Side-chain changes in a minibinder against a Pseudoalteromonas DUF600 protein

The target is a DUF600 domain-containing protein from Pseudoalteromonas, and the sequence used here may be just one domain of it. The site is a beta strand with neighboring loops and helices, including a helix near the C terminus. The binder has 65 residues. All structures and binding outcomes here are computed, and none has been checked by experiment.

Target sequence: MNTEQAYNTIANVLFAHFEPNEQFDRLELKMEIGDGATSREVWKYFNGVSSQPIGKSLPLQAGADLRRAVFFLRDNLLETANEQIWGLTFILYPDSSFNIEYTYEKSDWLKGGE

Starting binder sequence: NEPAMVIDFIDGDGRVVTFRFDRDNPSEAQRAELLALLERYRDDPELLAIARSLLREWRELKARQ

The predicted pose of the binder on its target:
């Protein structure tokens, strides 16, 4: 896997939470990344209103693909830039462009194992 | 539309258990799932501590209702 493949995987899995013709100004995936657990929250923003996809479940393979892509980004940043991330926010726009922001602080609920 | 956080627990064998945590509507079903996670991971200190932290948060959210 490489960085571009990881970004494409994340974008595809994020979009899979929604119908193909969904109207949005942006979609967001917020993830927290621990050693034995990960979390995700998915948001849609449209006309100044935020919402989440209710009742939608990812296929098991899509969840595995997302984790593999996110673990790759974490490991790659540590190996190539000496940066330890504990989360990310992936922002997807209607033109398929994206932005990614990293979190360098471990969330309290992940620290419960410390 | 209610906010939800989906959490994947990954043990040392690569087995995954998924928990959906609706923080705006803490339910008894969520509590039961967290108790089952405590039992499942009773011999895994790291995962046990994470499940305990989520149960503590569930109790705090429930108390605010």
């Amino acid at each position: 896997m490489n960085t571009e493949q990881a970004y494409n995987t994340i974008a595809n899995v994020l979009f899979a939470h929604f119908e193909p013709n969904e109207q949005f100004d942006r979609l967001e995936l917020k993830m927290e990344i621990g050693d034995g657990a990960t979390s995700r929250e998915v948001w849609k923003y449209f006309n100044g209103v935020s919402s989440q996809p209710i009742g939608k479940s990812l296929p098991l393979q899509a969840g595995a693909d997302l984790r593999r892509a996110v673990f790759f980004l974490r490991d790659n940043l540590l190996e190539t830039a000496n940066e330890q991330i504990w989360g990310l926010t992936f922002i997807l726009y209607p033109d398929s462009s994206f932005n990614i922001e990293y979190t360098y602080e471990k969330s309290d609920w992940l620290k419960g194992g410390e | 539309n209610e906010p939800a956080m989906v959490i994947d627990f990954i043990d040392g064998d690569g087995r995954v258990v998924t928990f959906r945590f609706d923080r705006d509507n803490p339910s008894e079903a969520q509590r039961a799932e967290l108790l089952a996670l405590l039992e499942r991971y009773r011999d895994d200190p790291e995962l046990l501590a994470i499940a305990r932290s989520l149960l503590r948060e569930w109790r705090e959210l429930k108390a605010r209702q």

The binder's first strand runs along target residues Gly36 to Arg40, while its second helix faces target Asp35 and Trp109. Every change is to the binder, and each trial builds on the best design so far.

Trial 1 is p.Phe9Leu + p.Glu46Leu. Phe9, in the first strand, grazes target Gly36, and Glu46, in the second helix, sits close to target Asp35. On this prediction, the pair would make binding stronger, and both changes are carried forward. Leu9 rests against target Ala37 and Leu46 against Asp35. Relieving the repulsion between acidic side chains is a plausible reason, though either change could be responsible.

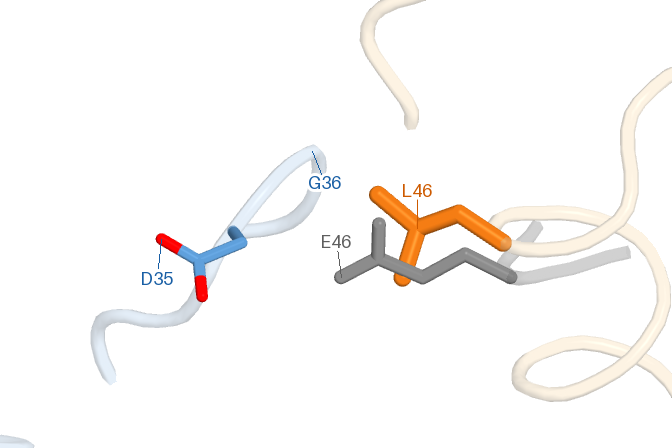
Position 46 with p.Glu46Leu beside target Asp35 and Gly36; close-ups show the old side chain in gray, the new one in orange and target residues in blue. Dashes in these pictures mark polar contacts in a single prediction; the text follows the consensus of the predictions, so the two can differ.

Trial 2 is p.Ala49Gly, in the second helix, where Ala49 leans on target Gly112. Predicted affinity is higher than for the best design so far, so the change stays. Gly49 only skims target Gly112 and Gly113, but binder Leu46 now reaches Gly113. Losing the methyl group may let the target's tail settle closer.

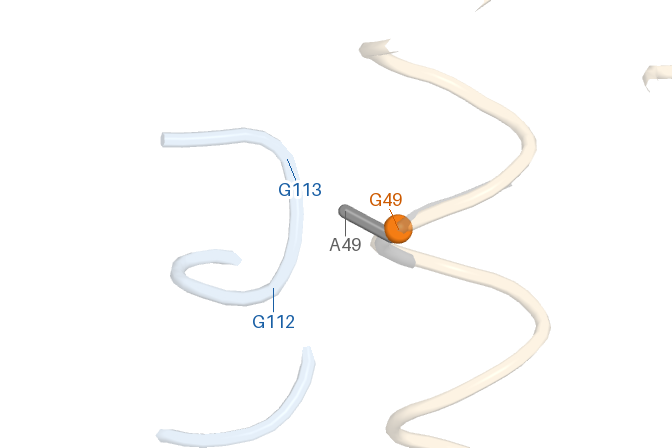
The p.Ala49Gly change with target Gly112 and Gly113.

Trial 3 is p.Ala4Phe + p.Leu46Met. The backbone of Ala4 hydrogen-bonds to target Gln52, and Leu46 touches target Asp35 and Gly113. Computationally, this binder binds comparably to the best design so far, and neither change is kept. Phe4 retains the bond and adds packing on Gln52, while Met46 has the same partners as leucine, suggesting that it does much the same job.

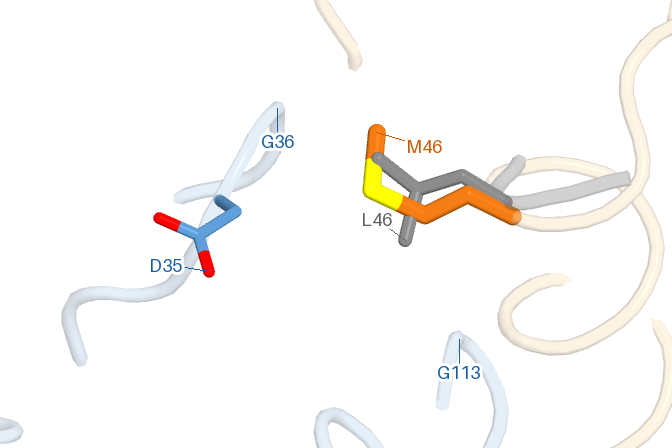
The p.Leu46Met change with target Asp35, Gly36 and Gly113.

Trial 4 is p.Asp8His + p.Ile50Phe. Asp8, in the first strand, forms salt bridges with target Arg40 and Arg67, and Ile50, in the second helix, lies against target Trp109. The pair is predicted to weaken binding and is dropped. His8 keeps the backbone bond to target Thr38 and hydrogen-bonds to Arg67, but the salt bridges are gone. Phe50 spreads onto target Asp35, Ala37, Leu110 and Gly113. The lost charge pairing may outweigh that packing, or the ring may crowd the site.

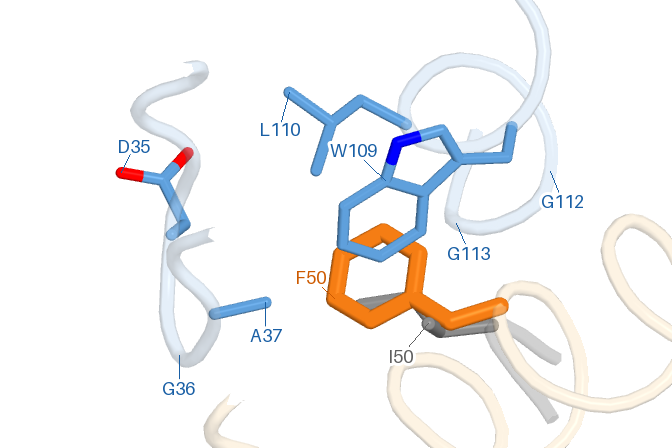
The p.Ile50Phe change among target Asp35, Ala37, Trp109, Leu110 and Gly113.

Trial 5 is p.Met5Phe + p.Ser53His. Met5, in the first strand, contacts target Ser39, Glu41 and Trp109, which Ser53 also touches from the second helix. Modeled affinity is lower than for the best design so far, and both are discarded. Phe5 keeps the same partners and His53 adds target Asp108, but binder Ile10 loses its packing on target Gly36 and Arg67. The rings may nudge the binder out of position.

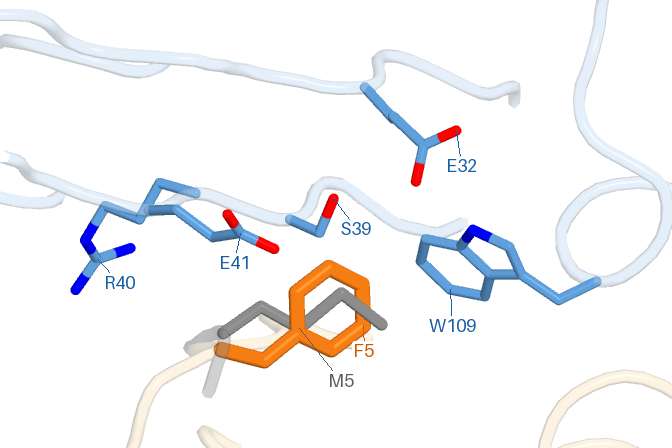
The p.Met5Phe change with target Ser39, Glu41 and Trp109.

Trial 6 is p.Asp8Phe + p.Arg23Lys. Asp8 pairs with target Arg40 and Arg67, while Arg23, in a loop, brushes target Glu41 and Trp109. Computationally, this binder compares very unfavorably with the best design so far and is set aside. The model cannot place it reliably, so there are no new contacts to read. Removing the acid between the arginines is the likelier cause, since arginine to lysine preserves charge.

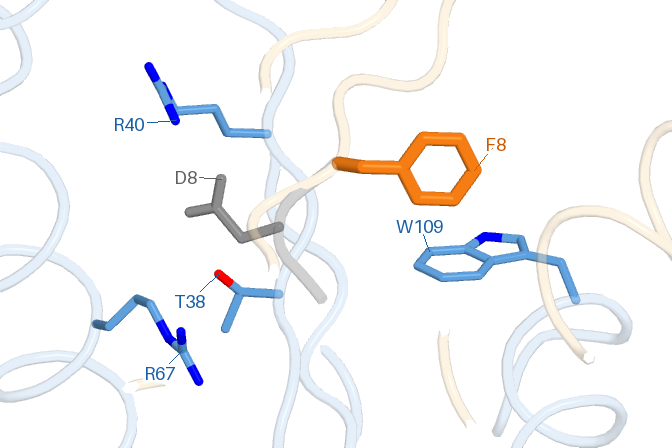
The p.Asp8Phe change with target Thr38, Arg40 and Arg67.

Trial 7 is p.Ile7Asn + p.Ile10Val, both in the first strand. Ile7 rests on target Trp109, and Ile10 bonds to the backbone of target Gly36 and packs against Gly36, Arg67 and Phe71. On this prediction, binding would be much weaker, so neither is kept. Asn7 hardly reaches Trp109, and Val10 retains only the backbone bond. A polar amide is probably a poor partner for the indole ring, although the shorter valine may contribute.

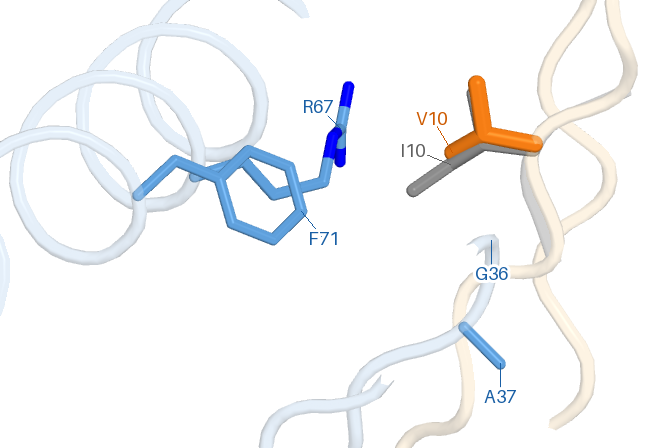
The p.Ile10Val change with target Gly36, Ala37, Arg67 and Phe71.

Trial 8 is p.Leu9Trp + p.Ile10Val. Leu9 now makes only light contact with target Gly36 and Ala37, and Ile10 touches target Gly36, Arg67 and Phe71. Predicted affinity is far lower than for the best design so far, and the pair is dropped. Trp9 presses on Ala37, Val10 loses even the backbone bond, and binder Leu46 and Leu47 come off the target's Asp35–Gly36 loop. Tryptophan may wedge this corner open, but valine, shared with the previous trial, is also suspect.

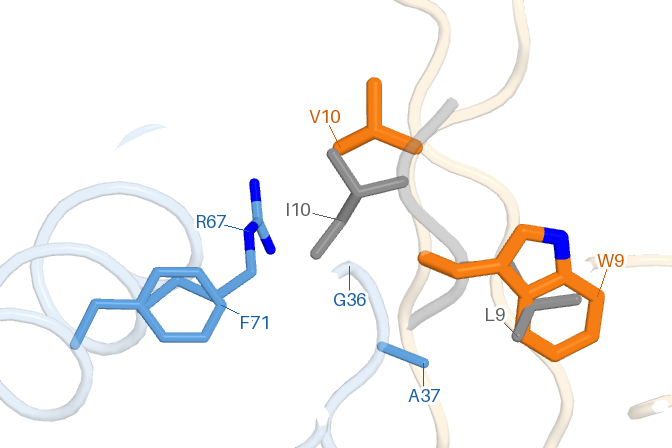
The p.Leu9Trp + p.Ile10Val changes with target Gly36, Ala37, Arg67 and Phe71.

Trial 9 is p.Ala4Phe + p.Ile50His. Ala4 bonds to target Gln52 through its backbone, and Ile50 touches target Trp109. Computationally, the variant binds about as well as the best design so far and is not adopted. Phe4 again lies on Gln52. His50 contacts Trp109 and target Leu110 and hydrogen-bonds to the backbones of target Asp35 and Trp109, which may just repay the cost of burying a polar ring.

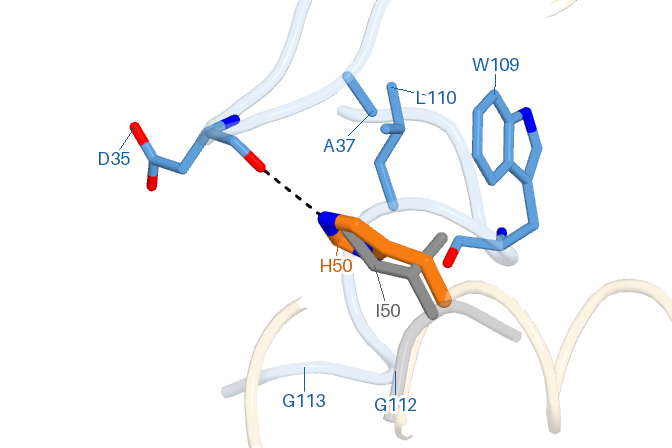
The p.Ile50His change with target Asp35, Trp109 and Leu110.

Trial 10 is p.Leu46Lys + p.Ser53Thr. Leu46 sits against target Asp35 and Gly113, and Ser53 against target Trp109. The pair is predicted to make no real difference to binding and is left out. Both keep their partners, and Lys46 adds a salt bridge to Asp35. An exposed ion pair often gains little because water competes for both charges.

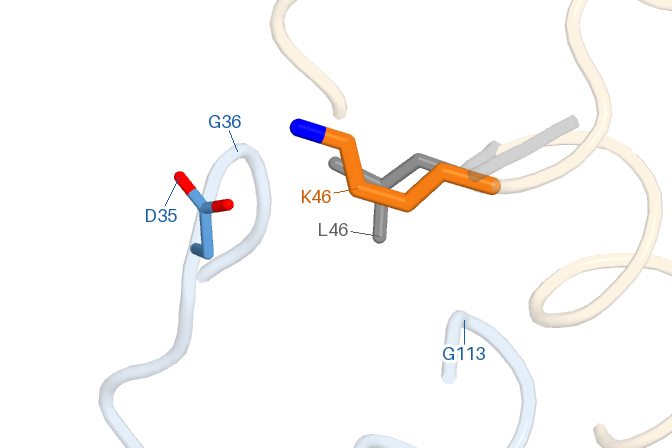
The p.Leu46Lys change with target Asp35, Gly36 and Gly113.

Trial 11 is p.Leu46Val + p.Ile50Val. In the second helix, Leu46 covers target Asp35 and Gly113, and Ile50 meets target Trp109. Expected affinity is lower than for the best design so far, so both are discarded. Val50 still touches Trp109, but Val46 falls almost out of reach of its partners. Shorter side chains probably leave this face underfilled, and valine also suits helices less well.

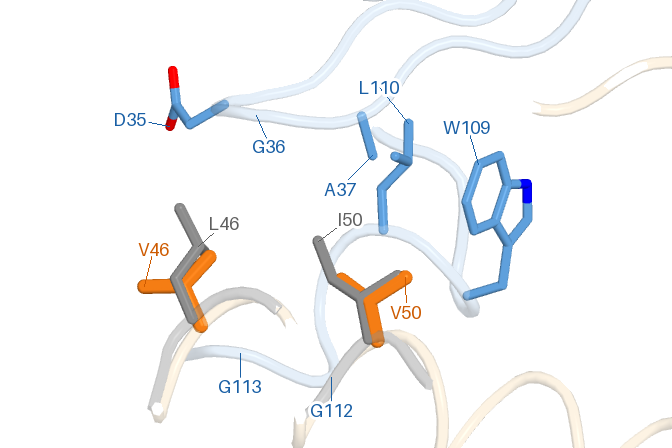
The p.Leu46Val + p.Ile50Val changes with target Asp35, Trp109 and Gly113.

Trial 12 is p.Pro3Gly + p.Met5Lys. Pro3, in the N-terminal loop, rests on target Trp43, and Met5 contacts target Ser39, Glu41 and Trp109. Computationally, this binder compares favorably with the best design so far, and both changes are carried forward. Gly3 largely leaves Trp43. Lys5 forms a salt bridge with target Glu32 and lies along Glu41, which now pairs with binder Arg23. Binder Ile10 gives up packing on target Gly36 and Arg67. Matching the acidic patch probably helps, though glycine's flexibility may matter too.

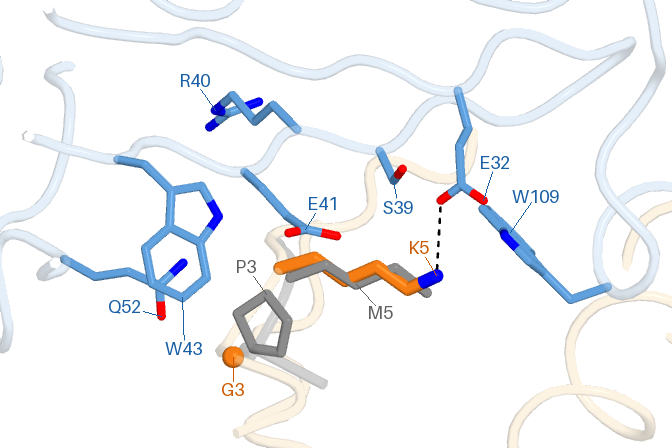
The p.Pro3Gly + p.Met5Lys changes with target Glu32, Glu41, Trp43 and Trp109.

Trial 13 is p.Ile10Thr. At this point Ile10 bonds to the backbone of target Gly36 and touches target Phe71. On this prediction, binding would be about the same, and isoleucine stays. Thr10 keeps the bond but loses Phe71, suggesting that this packing is worth little here.

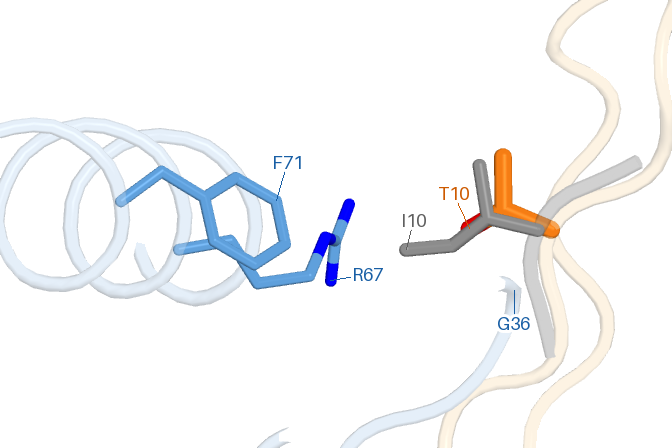
The p.Ile10Thr change with target Gly36, Arg67 and Phe71.

Trial 14 is p.Ser53Gln, where Ser53 borders target Trp109. Predicted affinity is similar to that of the best design so far, and serine stays. Gln53 also touches Trp109, and its extra length finds no new partner.

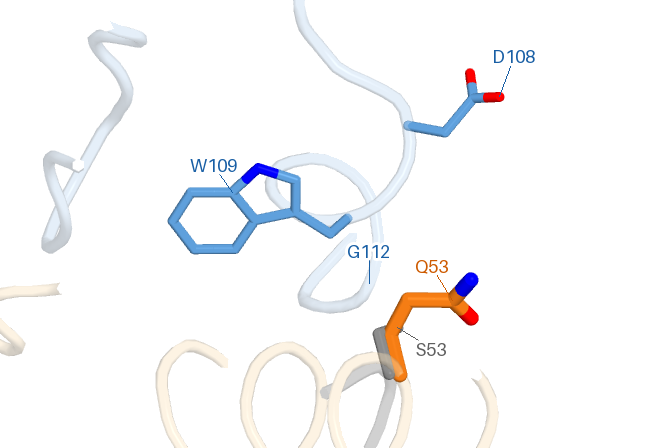
The p.Ser53Gln change with target Asp108, Trp109 and Gly112.

Trial 15 is p.Ile10Pro, replacing the residue that bonds to target Gly36 and touches target Phe71. Computationally, the variant binds comparably to the best design so far and is not kept. Proline has no backbone NH, and the bond disappears, while its ring settles on Gly36 and target Ala37. That packing may compensate at this end of the strand.

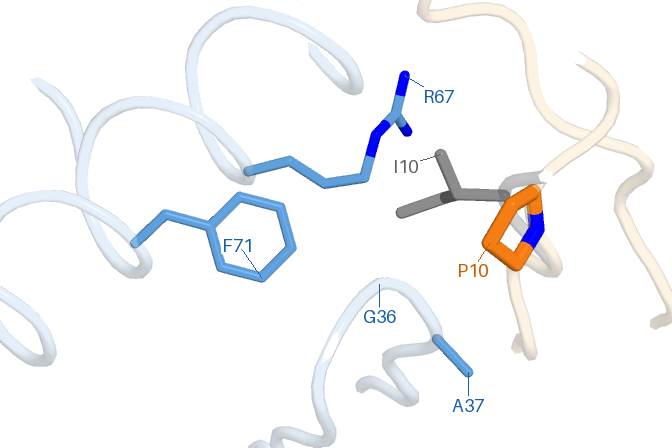
The p.Ile10Pro change with target Gly36, Ala37, Arg67 and Phe71.

Trial 16 is p.Ala4Gly + p.Ile10Leu. Ala4 bonds to target Gln52, and Ile10 contacts target Gly36 and Phe71. The pair is predicted to weaken binding and is dropped. Both backbone bonds survive, and Leu10 trades Phe71 for packing on target Gly36, Ala37 and Arg67, but binder Arg23 loses its salt bridge to target Glu41. A second glycine beside Gly3 may loosen the strand, though leucine cannot be ruled out.

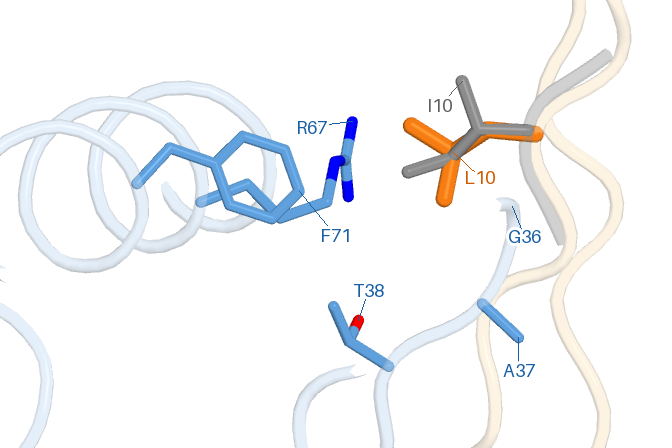
The p.Ile10Leu change with target Gly36, Ala37, Arg67 and Phe71.

Trial 17 is p.Val6Asn. Val6, in the first strand, pairs with the backbone of target Arg40 and packs against that residue. Modeled affinity is similar to that of the best design so far, and valine stays. Asn6 preserves both interactions, so the backbone seems to matter more than the side chain.

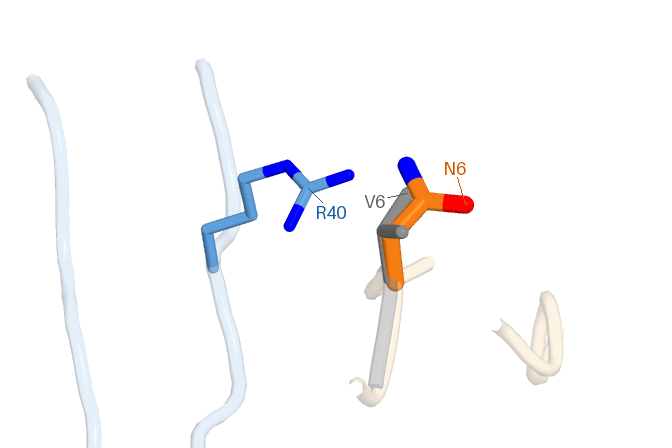
The p.Val6Asn change with target Arg40.

Trial 18 is p.Lys5Met + p.Val16Pro. Lys5 pairs with target Glu32 and lies along target Glu41, while Val16, in the second strand, touches target Arg67. Computationally, this binder compares unfavorably with the best design so far and is discarded. Met5 regains target Ser39 and Trp109 but forfeits the salt bridge, and Pro16 scarcely meets Arg67. This fits a useful role for lysine, but proline could also distort its strand.

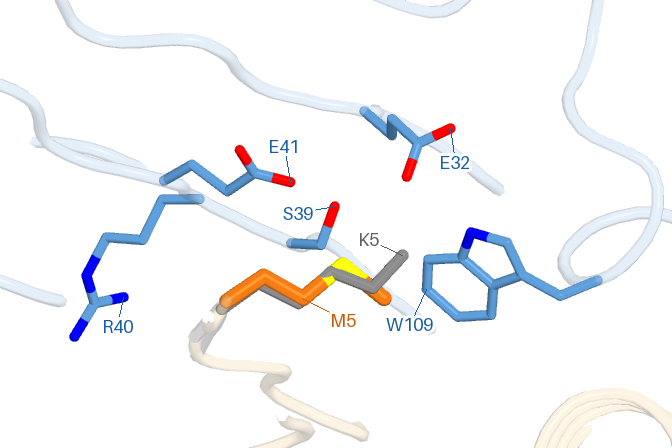
The p.Lys5Met change with target Glu32, Ser39, Glu41 and Trp109.

Trial 19 is p.Val6Arg + p.Ile10Met. Val6 contacts target Arg40, and Ile10 contacts target Gly36 and Phe71. On this prediction, binding would be essentially unchanged, and neither is kept. Both backbone bonds persist, and Met10 packs on Gly36, Phe71 and target Ala37. Arg6 may be long enough to hold its charge away from Arg40.

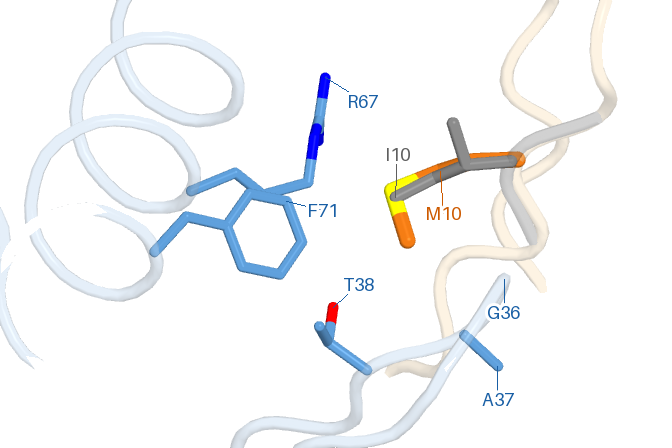
The p.Ile10Met change with target Gly36, Ala37, Arg67 and Phe71.

The best design overall comes from trial 12 and carries p.Pro3Gly + p.Met5Lys + p.Phe9Leu + p.Glu46Leu + p.Ala49Gly. It is predicted to bind far better than the start, with a confidently modeled interface.

Final binder sequence: NEGAKVIDLIDGDGRVVTFRFDRDNPSEAQRAELLALLERYRDDPLLLGIARSLLREWRELKARQ

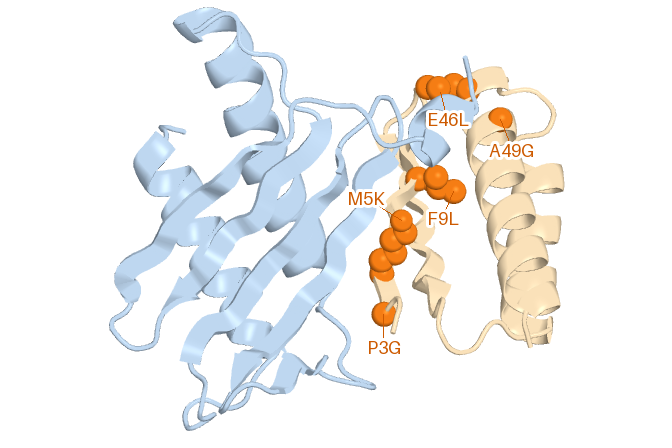
The whole final complex, with the target in pale blue, the binder in pale orange and side chains that differ from the start as orange spheres.

The predictions favor a binder strand that pairs with the backbone of target Gly36, Thr38 and Arg40, flanked by matching charges: Asp8 for target Arg40 and Arg67, and Lys5 and Arg23 for target Glu32 and Glu41. They also favor hydrophobic cover of target Trp109 by binder Ile7, Ile50 and Leu54, although histidine is tolerated at 50. Binder position 46 suits a side chain long enough to reach target Asp35, such as leucine, methionine or lysine, and position 49 prefers glycine to alanine. Positions 6, 10 and 53 accept several substitutes without predicted gain.

The models argue against an acid at binder position 46, losing the acid at 8, asparagine at 7, tryptophan at 9, valine at 10, and shortening 46 and 50 together. They also disfavor rings at both 5 and 53, glycine at 4 with leucine at 10, and methionine at 5 with proline at 16. All of these warnings come from paired changes, so the share due to each residue remains uncertain.